Engineer: A lone glutamate follows a run of hydrophobic residues on one strand of our target, a bacterial phosphoribulokinase/uridine kinase domain-containing protein.

The target sequence is: MRTATTRRVEPRKVILVEGILIFAEKALREQFDIRIFVDTDADLRFIRRLRRDIAERGRTVESVISQYLDTVRPMHLEFVEPSKRWADVIIPEGGFNTVALDMVCARVEALLTGSQ

The starting minibinder, 74 residues long, is: LEIEVTDEVIFVSVSAPFDREGLKRYVKDILEILKKLDYWIVRFQLDDDPDGESRVIRRLIRELRRRLRRRRKQ

Here is the predicted structure of the unmutated complex.
């Protein structure tokens, strides 16, 4: 890869930035050409958290439930769900996301070739 | 923060916890990287389900690399 040989005639690479709350900071989210929110149903999120916390962290079922209701769910509603407003695409996890992924890939390819 | 570089895709994973101060520090680092590269595309992650989000991300990365490699060989 060459980034400084010419002013702007370089082959471009794709940068994928993933993370929690990456849309919360305006300076960062404004750098993204495509902003994707992966939306997982709340019941699946809780079930997966419950299994992980019991198996890997030795927690009781009641402890995980209390933490979820008292902290995790409110924090998700306050910080994570509102981030959907900044997404260009919302992709459901688990369901029919194959078409959405194909569309994202096609859009990335168009951007790389200069099609707009 | 983890960075993986391939011929086709640069992957940046921000795995900071729910912590605004930690995120602000990572934002500065990520912005410096992005300014140097003049490049594309981001994903937003739900915090409580790394398995679910990871499956979607892995499928996206796999498909992008497949398509970009095919273009290079043509």
């Amino acid at each position: 890869m060459r980034t400084a040989t010419t002013r702007r005639v370089e082959p471009r690479k794709v940068i994928l930035v993933e993370g929690i709350l990456i849309f919360a900071e305006k300076a960062l989210r404004e750098q993204f050409d495509i902003r994707i929110f992966v939306d997982t149903d709340a019941d699946l999120r809780f079930i997966r958290r419950l299994r992980r916390d019991i198996a890997e962290r030795g927690r009781t079922v009641e402890s995980v439930i209390s933490q979820y209701l008292d902290t995790v769910r409110p924090m998700h509603l306050e910080f994570v769900e509102p981030s959907k407003r900044w997404a260009d695409v919302i992709i459901p996890e688990g369901g029919f996301n194959t078409v959405a992924l194909d569309m994202v890939c096609a859009r990335v390819e168009a951007l790389l070739t200069g099609s707009q | 923060l983890e960075i993986e570089v391939t011929d086709e895709v640069i992957f940046v994973s921000v795995s900071a916890p729910f912590d605004r101060e930690g995120l602000k520090r990572y934002v500065k680092d990520i912005l410096e990287i992005l300014k140097k590269l003049d490049y594309w595309i981001v994903r937003f992650q739900l915090d409580d389900d790394p398995d679910g989000e990871s499956r979607v991300i892995r499928r996206l990365i796999r498909e992008l690399r497949r398509r970009l490699r095919r273009r290079r060989k043509q």

Analyst: That is the target's Glu18. All structures and binding effects here are computed, not measured. Mutations are always in the binder, and the residues they contact are the target's. Each trial is compared with the best design so far, the reference.

Engineer: Trial 1 makes A16V and F18R in a loop. Ala16 grazes Ile20, while Phe18 rests against Ile20, Leu21 and Met75. What happens?

Analyst: It scores below the start, which remains the reference. No reliable pose emerges, but a charged arginine may suit that hydrophobic patch poorly.

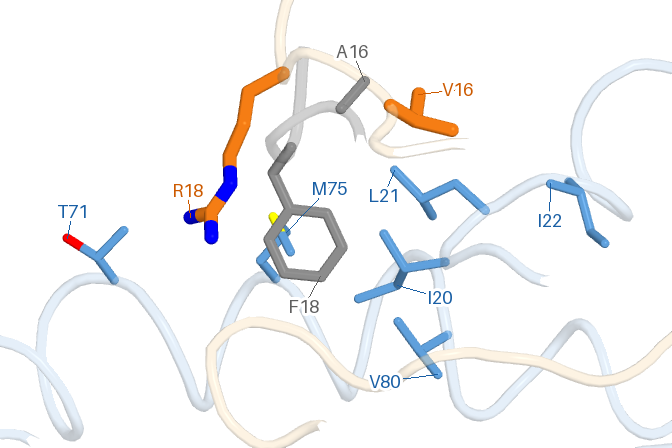
F18R and A16V near target Ile20, Leu21 and Met75, with old side chains gray, new ones orange and target residues blue. Throughout, dashed lines are the polar contacts of just the one model drawn; a bond that most other predictions lack is treated as absent in the text.

Engineer: Trial 2 combines L31M, R43L, F44L and D49R. Leu31 touches Ala27, Leu28 and Gln31, Arg43 and Phe44 skim the area around Ile36, and Asp49 has no steady partner.

Analyst: This scores above the reference and replaces it. Met31 keeps Leu28 and Gln31, Leu43 meets Val17, and Leu44 meets Ile36. The binder's Arg49 forms a salt bridge with Glu56, despite nearby target arginines. Better hydrophobic fit may contribute, though no mutation is isolated.

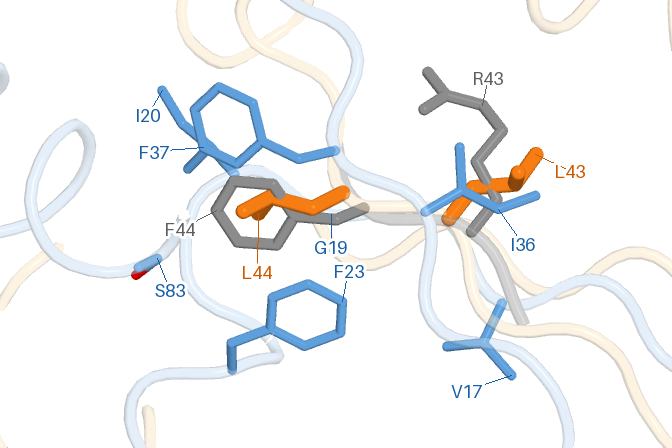
R43L and F44L beside target Val17 and Ile36.

Engineer: Trial 3 has I10L, L46F, L60W and L68I. Ile10 pairs with the target's strand and touches Lys13 and Ile15. The three leucines contact Val38, Leu101 and Val14, respectively.

Analyst: It scores far below the reference, with no dependable pose. The two added rings might crowd the interface, but the cause is unresolved.

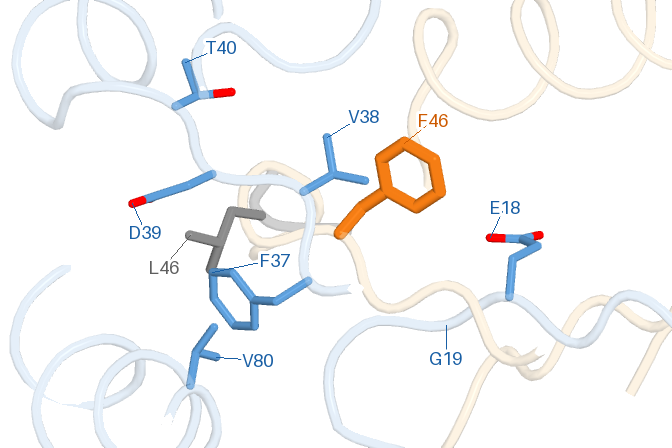
L46F near target Phe37, Val38 and Thr40.

Engineer: What about F18Y and Q45L in trial 4? Phe18 lies against Leu21 and Met75, and Gln45, on the binder's third strand, brushes Gly19, Ile20 and Val38.

Analyst: The pair scores above the reference and is kept. Tyr18 touches Ile20 and Met75 and hydrogen-bonds to the target's Arg49. Leu45 nestles against Leu16, Glu18 and Ile36, with backbone bonds to Val17 and Gly19. A nonpolar side chain plausibly helps this strand join the target's sheet.

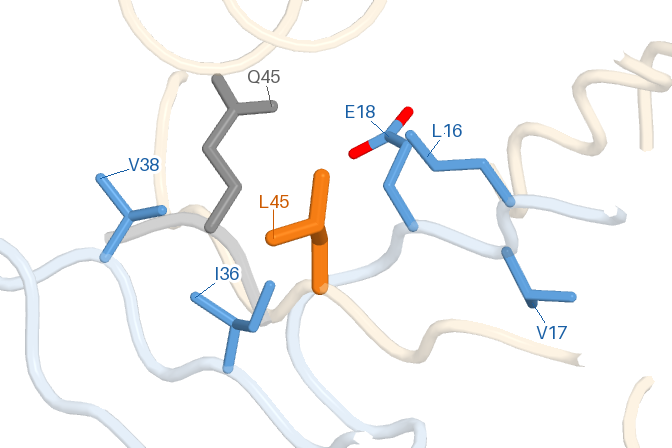
Q45L near target Leu16, Glu18 and Ile36, with the old binder laid onto the new pose.

Engineer: Trial 5 brings D47V and R71L. Asp47 touches Val38 and sits near Glu93, while Arg71 hardly reaches Thr113.

Analyst: Both carry forward, as the design scores above the reference. Val47 contacts Glu18 and Val38 and pairs with Gly19's backbone, while Leu71 stays peripheral. Relief of repulsion from Glu93 and valine's preference for strands are likely reasons.

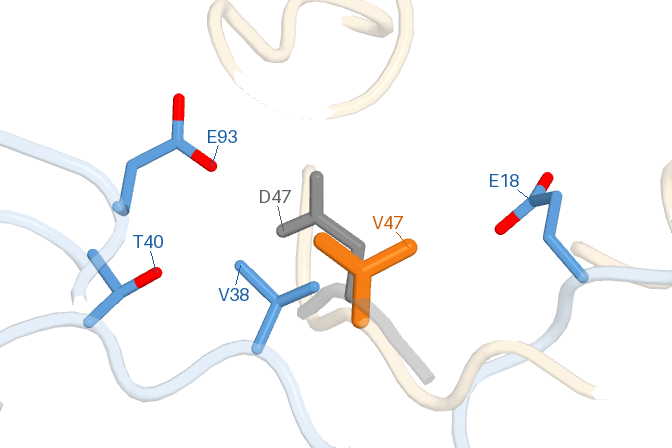
D47V among target Glu18, Val38 and Glu93.

Engineer: Trial 6 makes F11R, L23I, I41E and D48Q. Phe11 touches Leu16 and Glu18, and Leu23 touches Leu21 and Glu25. Ile41 pairs with Lys13 and Ile15 and reaches Val108, Leu111 and Leu112. Asp48 has a salt bridge to Arg45.

Analyst: It scores above the reference and takes its place. Arg11 forms a salt bridge with Glu18, and Ile23 contacts Leu21 and Ala24. Gln48 bonds to the backbones of Ile20, Ile36 and Val38 and lies against Phe23 and Phe37. Glu41 disengages, and the binder's Leu43 takes over the Lys13 pairing, suggesting that the strand slides into a better register.

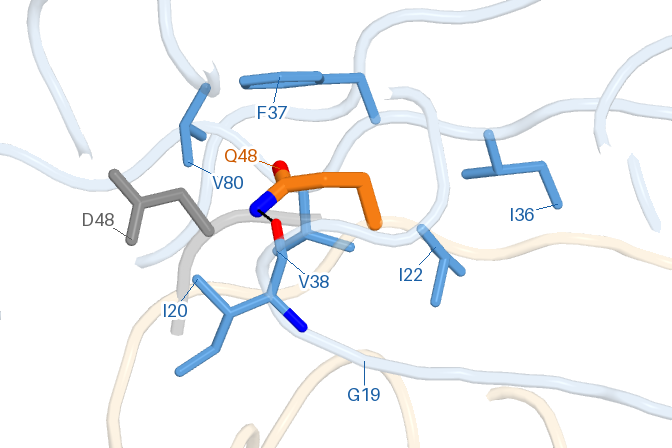
D48Q near target Ile20, Ile36 and Val38, with the old binder laid onto the new pose.

Engineer: Trial 7 is V42Y alone. Val42 touches Lys13 and Ile15.

Analyst: Tyrosine scores above valine and joins the reference. It keeps both contacts and adds the target's Val14, so the larger ring probably covers more of that strand.

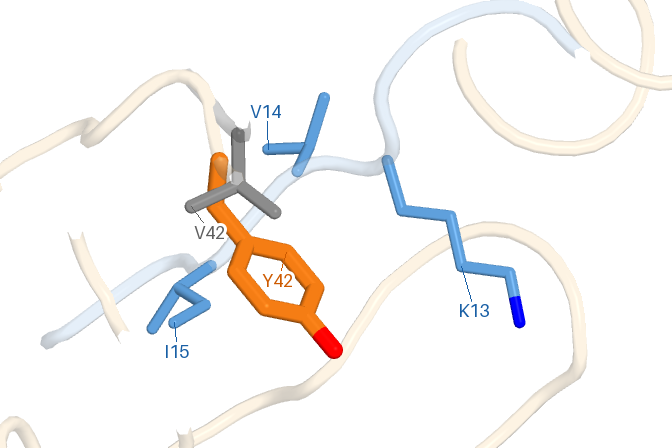
V42Y beside target Lys13, Val14 and Ile15.

Engineer: Trial 8 tries V27S, L45M, R49V and E53D. Val27 touches Glu25 and Leu28, and Leu45 now contacts Val14, Leu16, Ile34 and Val108. Arg49 bridges to Glu18, while Glu53 skims Arg48 and Glu93.

Analyst: It scores about level, so the reference stands. Ser27 and Asp53 keep the same neighbors, Met45 loses Ile34, and Val49 gives up the salt bridge. Backbone pairing survives, which may explain the tolerance.

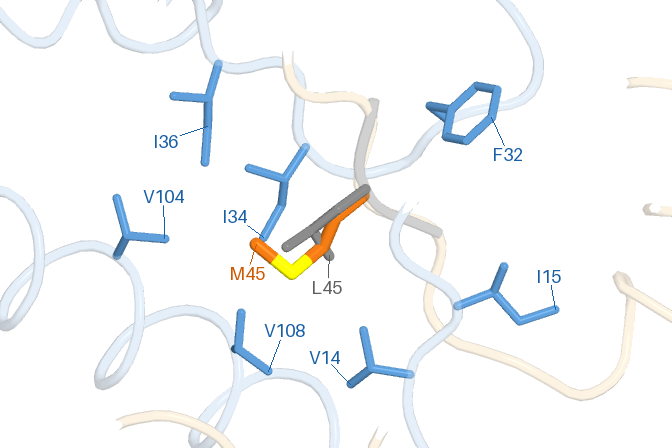
L45M among target Val14, Ile34 and Val108.

Engineer: And Y39Q with I61T in trial 9? Tyr39 only grazes Ile15 and Gln31, as Ile61 does Leu16.

Analyst: The result is roughly a tie, and neither is kept. Both replacements also make only glancing contact, so these positions probably contribute little.

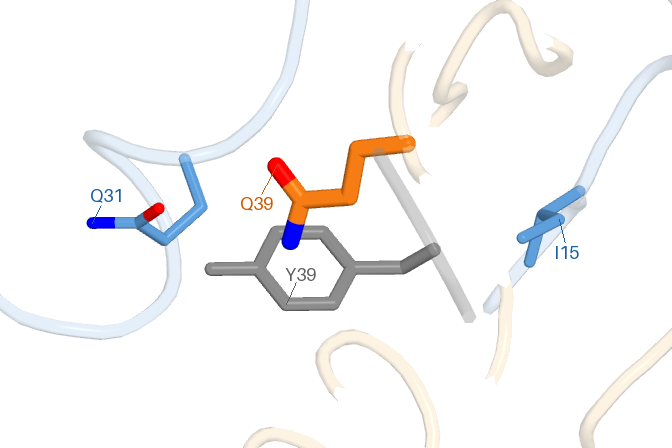
Y39Q near target Ile15 and Gln31.

Engineer: Trial 10 pairs L44I with L46F. Leu44 touches Ile15 and Phe32, and Leu46 is surrounded by Val17, Ile22, Phe23, Arg29, Phe32 and Arg35.

Analyst: That scores below the reference. Ile44 loses Ile15. Phe46 adds Leu28, but the binder's first helix loses contacts with Ile15, Val17 and Ala24. Altered branching or extra bulk may disturb a snug fit.

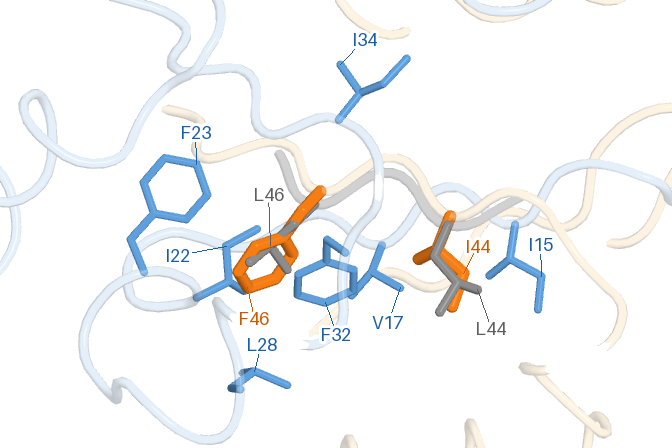
L46F and L44I among target Ile15, Phe23 and Phe32.

Engineer: Trial 11 has I10H, I30P, L45T and L60I. Ile10 touches Ile15, Ile30 touches Val17 and Leu28, Leu45 occupies the cluster around Leu16 and Ile34, and Leu60 meets Leu16 and Leu101.

Analyst: The variant scores far below the reference and has no trustworthy pose. Proline could break the first helix, and histidine and threonine bring polarity to hydrophobic sites, but these effects cannot be separated.

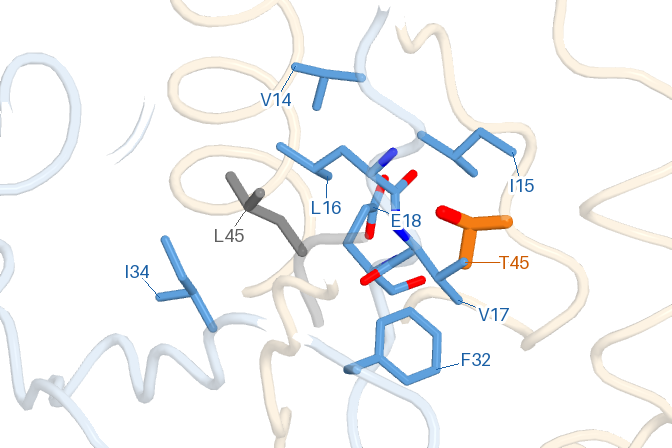
L45T near target Val14, Leu16 and Ile34, with the variant laid onto the earlier design's pose.

Engineer: In trial 12, it is V27L and P50A. Val27 contacts Glu25 and Leu28, and Pro50 contacts Val38, Thr40 and Arg45.

Analyst: It scores about even and is not adopted. Leu27 trades Leu28 for Ala24, and Ala50 loses Val38. Gains elsewhere, including a bond from binder Tyr26 to the target's Ile20 backbone, may compensate.

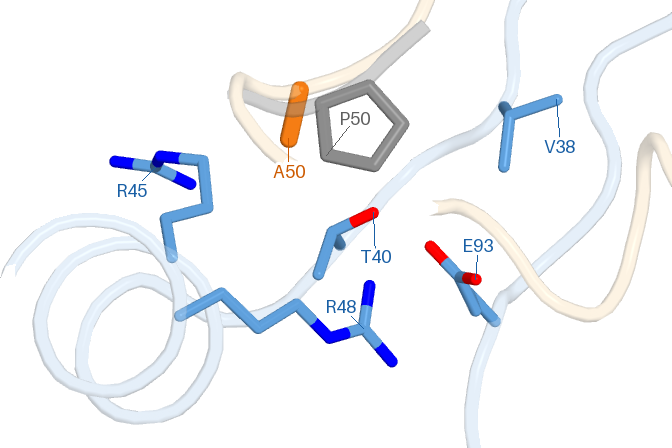
P50A beside target Val38, Thr40 and Arg45.

Engineer: Trial 13 makes L37Q and R67P. Leu37 touches Ile15, while Arg67 lies on Cys105 and forms salt bridges with Asp102 and Glu109.

Analyst: This one scores below the reference. Gln37 still reaches Ile15, but Pro67 loses Cys105 and both bridges. Lost charge pairing and proline's strain on the binder's second helix are plausible causes.

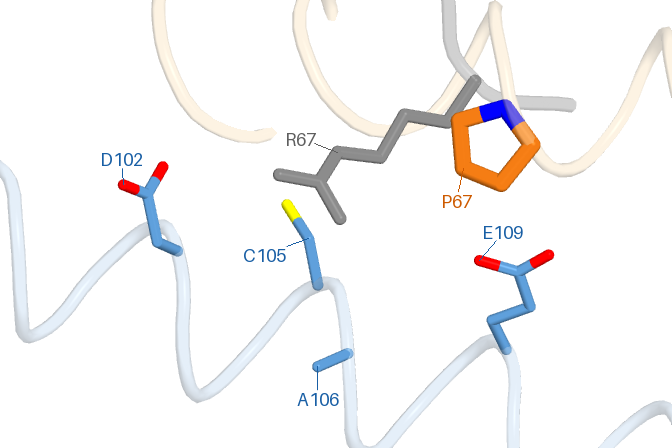
R67P opposite target Asp102, Cys105 and Glu109.

Engineer: Trial 14 combines D7W, A16F, L46Y and L71F. Asp7 brushes Lys13, Ala16 has no stable contact, Leu46 fills its pocket around Ile22 and Phe23, and Leu71 touches Thr113.

Analyst: Together they score below the reference. Phe16 gains Ile20 and Ile22, Phe71 adds Leu112, and Trp7 skims Arg12. Tyr46, however, loses Val17, Ile22 and Arg29. Every variant with a ring at 46 has fallen behind, suggesting leucine fits better, though each carried other mutations.

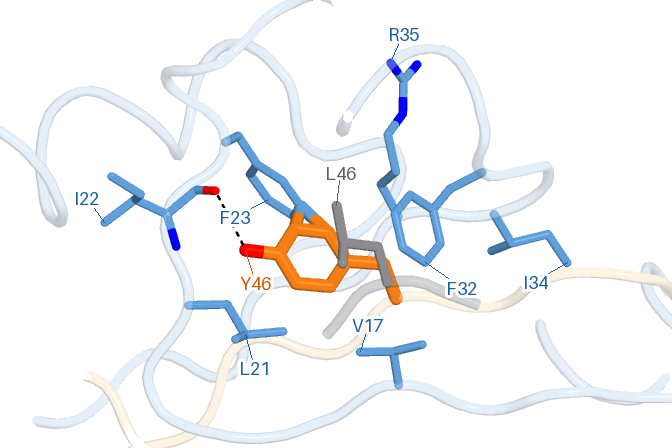
L46Y among target Val17, Ile22, Phe23 and Phe32.

Engineer: Trial 15 brings V14Y, Y39F, L44M and L45M. The binder's Val14 pairs with Glu18's backbone, Tyr39 grazes Ile15 and Gln31, and the leucines' contacts include Phe32 and Ile34.

Analyst: It scores much the same, leaving the reference unchanged. Tyr14 keeps the backbone bond, and Phe39 settles against Gln31. The methionines preserve strand pairing and most packing, probably because they are flexible and nonpolar.

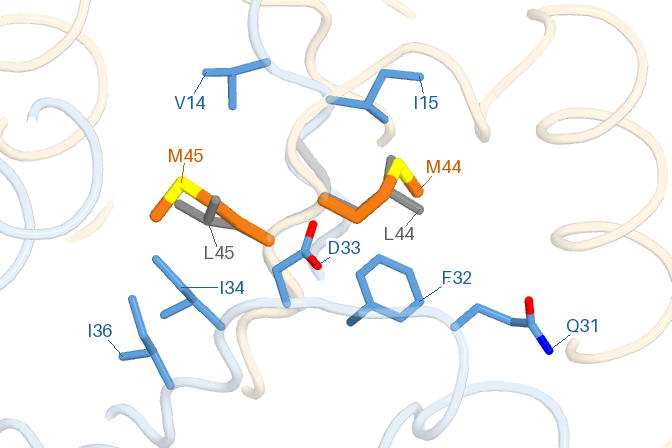
L45M and L44M near target Ile15, Phe32 and Ile34.

Engineer: How do S13T and V56I fare in trial 16? Ser13 hydrogen-bonds to Glu18, and Val56 touches Val38 and Glu93.

Analyst: They score on a par with the reference and are left out. Thr13 keeps the bond, and Ile56 adds Ile91 and Asn97. The contacts do not explain why the extra packing brings no gain.

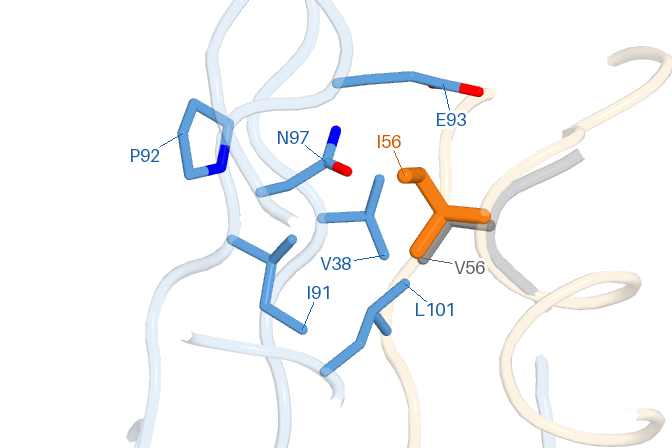
V56I among target Val38, Ile91, Glu93 and Asn97.

Engineer: Trial 17 has D7Y, L34G, D51E and G52Q. Leu34 contacts Ile15 and Phe32, and Asp51 bridges to the target's Arg49 and Arg52. Asp7 skims Lys13, and Gly52 skims Arg52.

Analyst: It scores far below the reference. Tyr7 gains Arg12 and Leu112, and Gln52 stays marginal, but Gly34 loses its contacts and Glu51 loses the Arg52 bridge. Glycine likely leaves a cavity and loosens the helix, and the missing bridge may add to the cost.

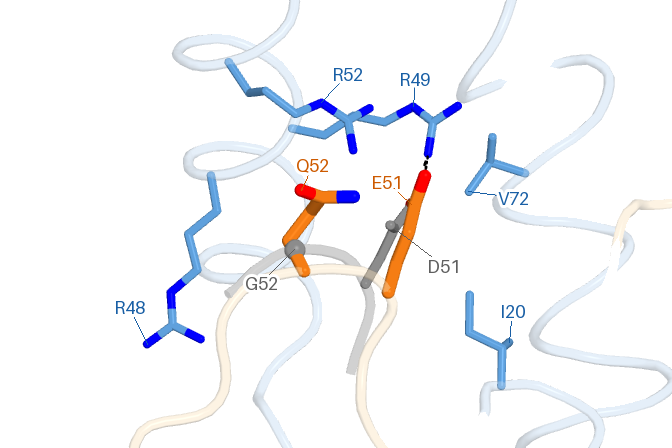
D51E and G52Q near target Ile20, Arg49 and Arg52.

Engineer: Trial 18 is E53A. Glu53 scarcely reaches Arg48 and Glu93.

Analyst: Alanine scores about level and is not kept. It is just as peripheral, so this side chain seems to matter little.

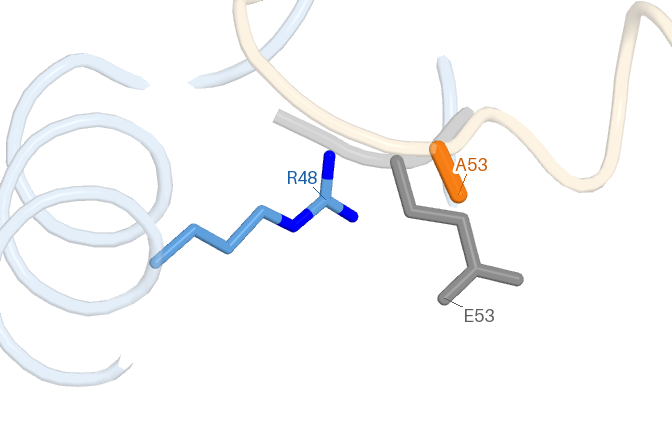
E53A near target Arg48.

Engineer: Which design is best overall?

Analyst: The one from trial 7, which scores far above the start and has a confidently predicted interface. It carries F11R, F18Y, L23I, L31M, I41E, V42Y, R43L, F44L, Q45L, D47V, D48Q, D49R and R71L.

Its sequence is: LEIEVTDEVIRVSVSAPYDREGIKRYVKDIMEILKKLDYWEYLLLLVQRPDGESRVIRRLIRELRRRLRRLRKQ

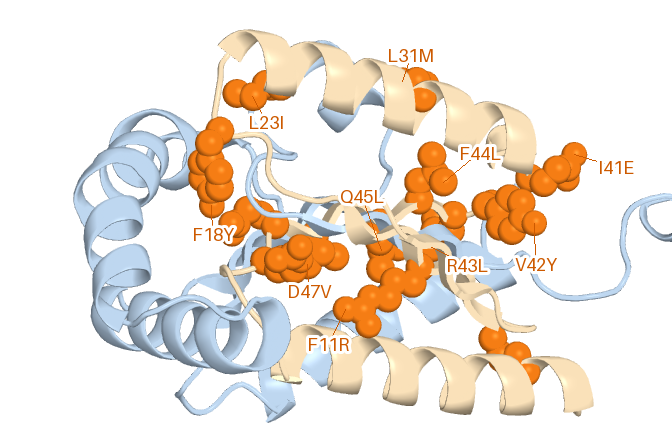
The final complex, with the target pale blue, the binder pale orange and side chains that differ from the start as orange spheres.

Engineer: So what does this target want from a binder?

Analyst: The predictions favor backbone pairing supported by hydrophobic side chains. Binder positions 8 to 14 follow the target's Val14 to Glu18, while positions 43 to 49 pair with both Lys13 to Gly19 and Asp33 to Val38. That stretch does best with leucines at 43 to 46, valine at 47 and glutamine at 48, though methionine is tolerated at 44 and 45. Tyrosine at 42 is the only gain shown by a single mutation.

Around this core, the favored binder keeps aliphatic residues at 30, 34 and 60 and complements the target's charges: Arg11 faces Glu18, Asp51 faces Arg49 and Arg52, and Arg67 faces Asp102 and Glu109. Positions 39 and 53 look permissive. Judging from combined mutations, the predictions argue against rings at 46, arginine at 18, polar residues at 45, and proline or glycine where the helices meet the target.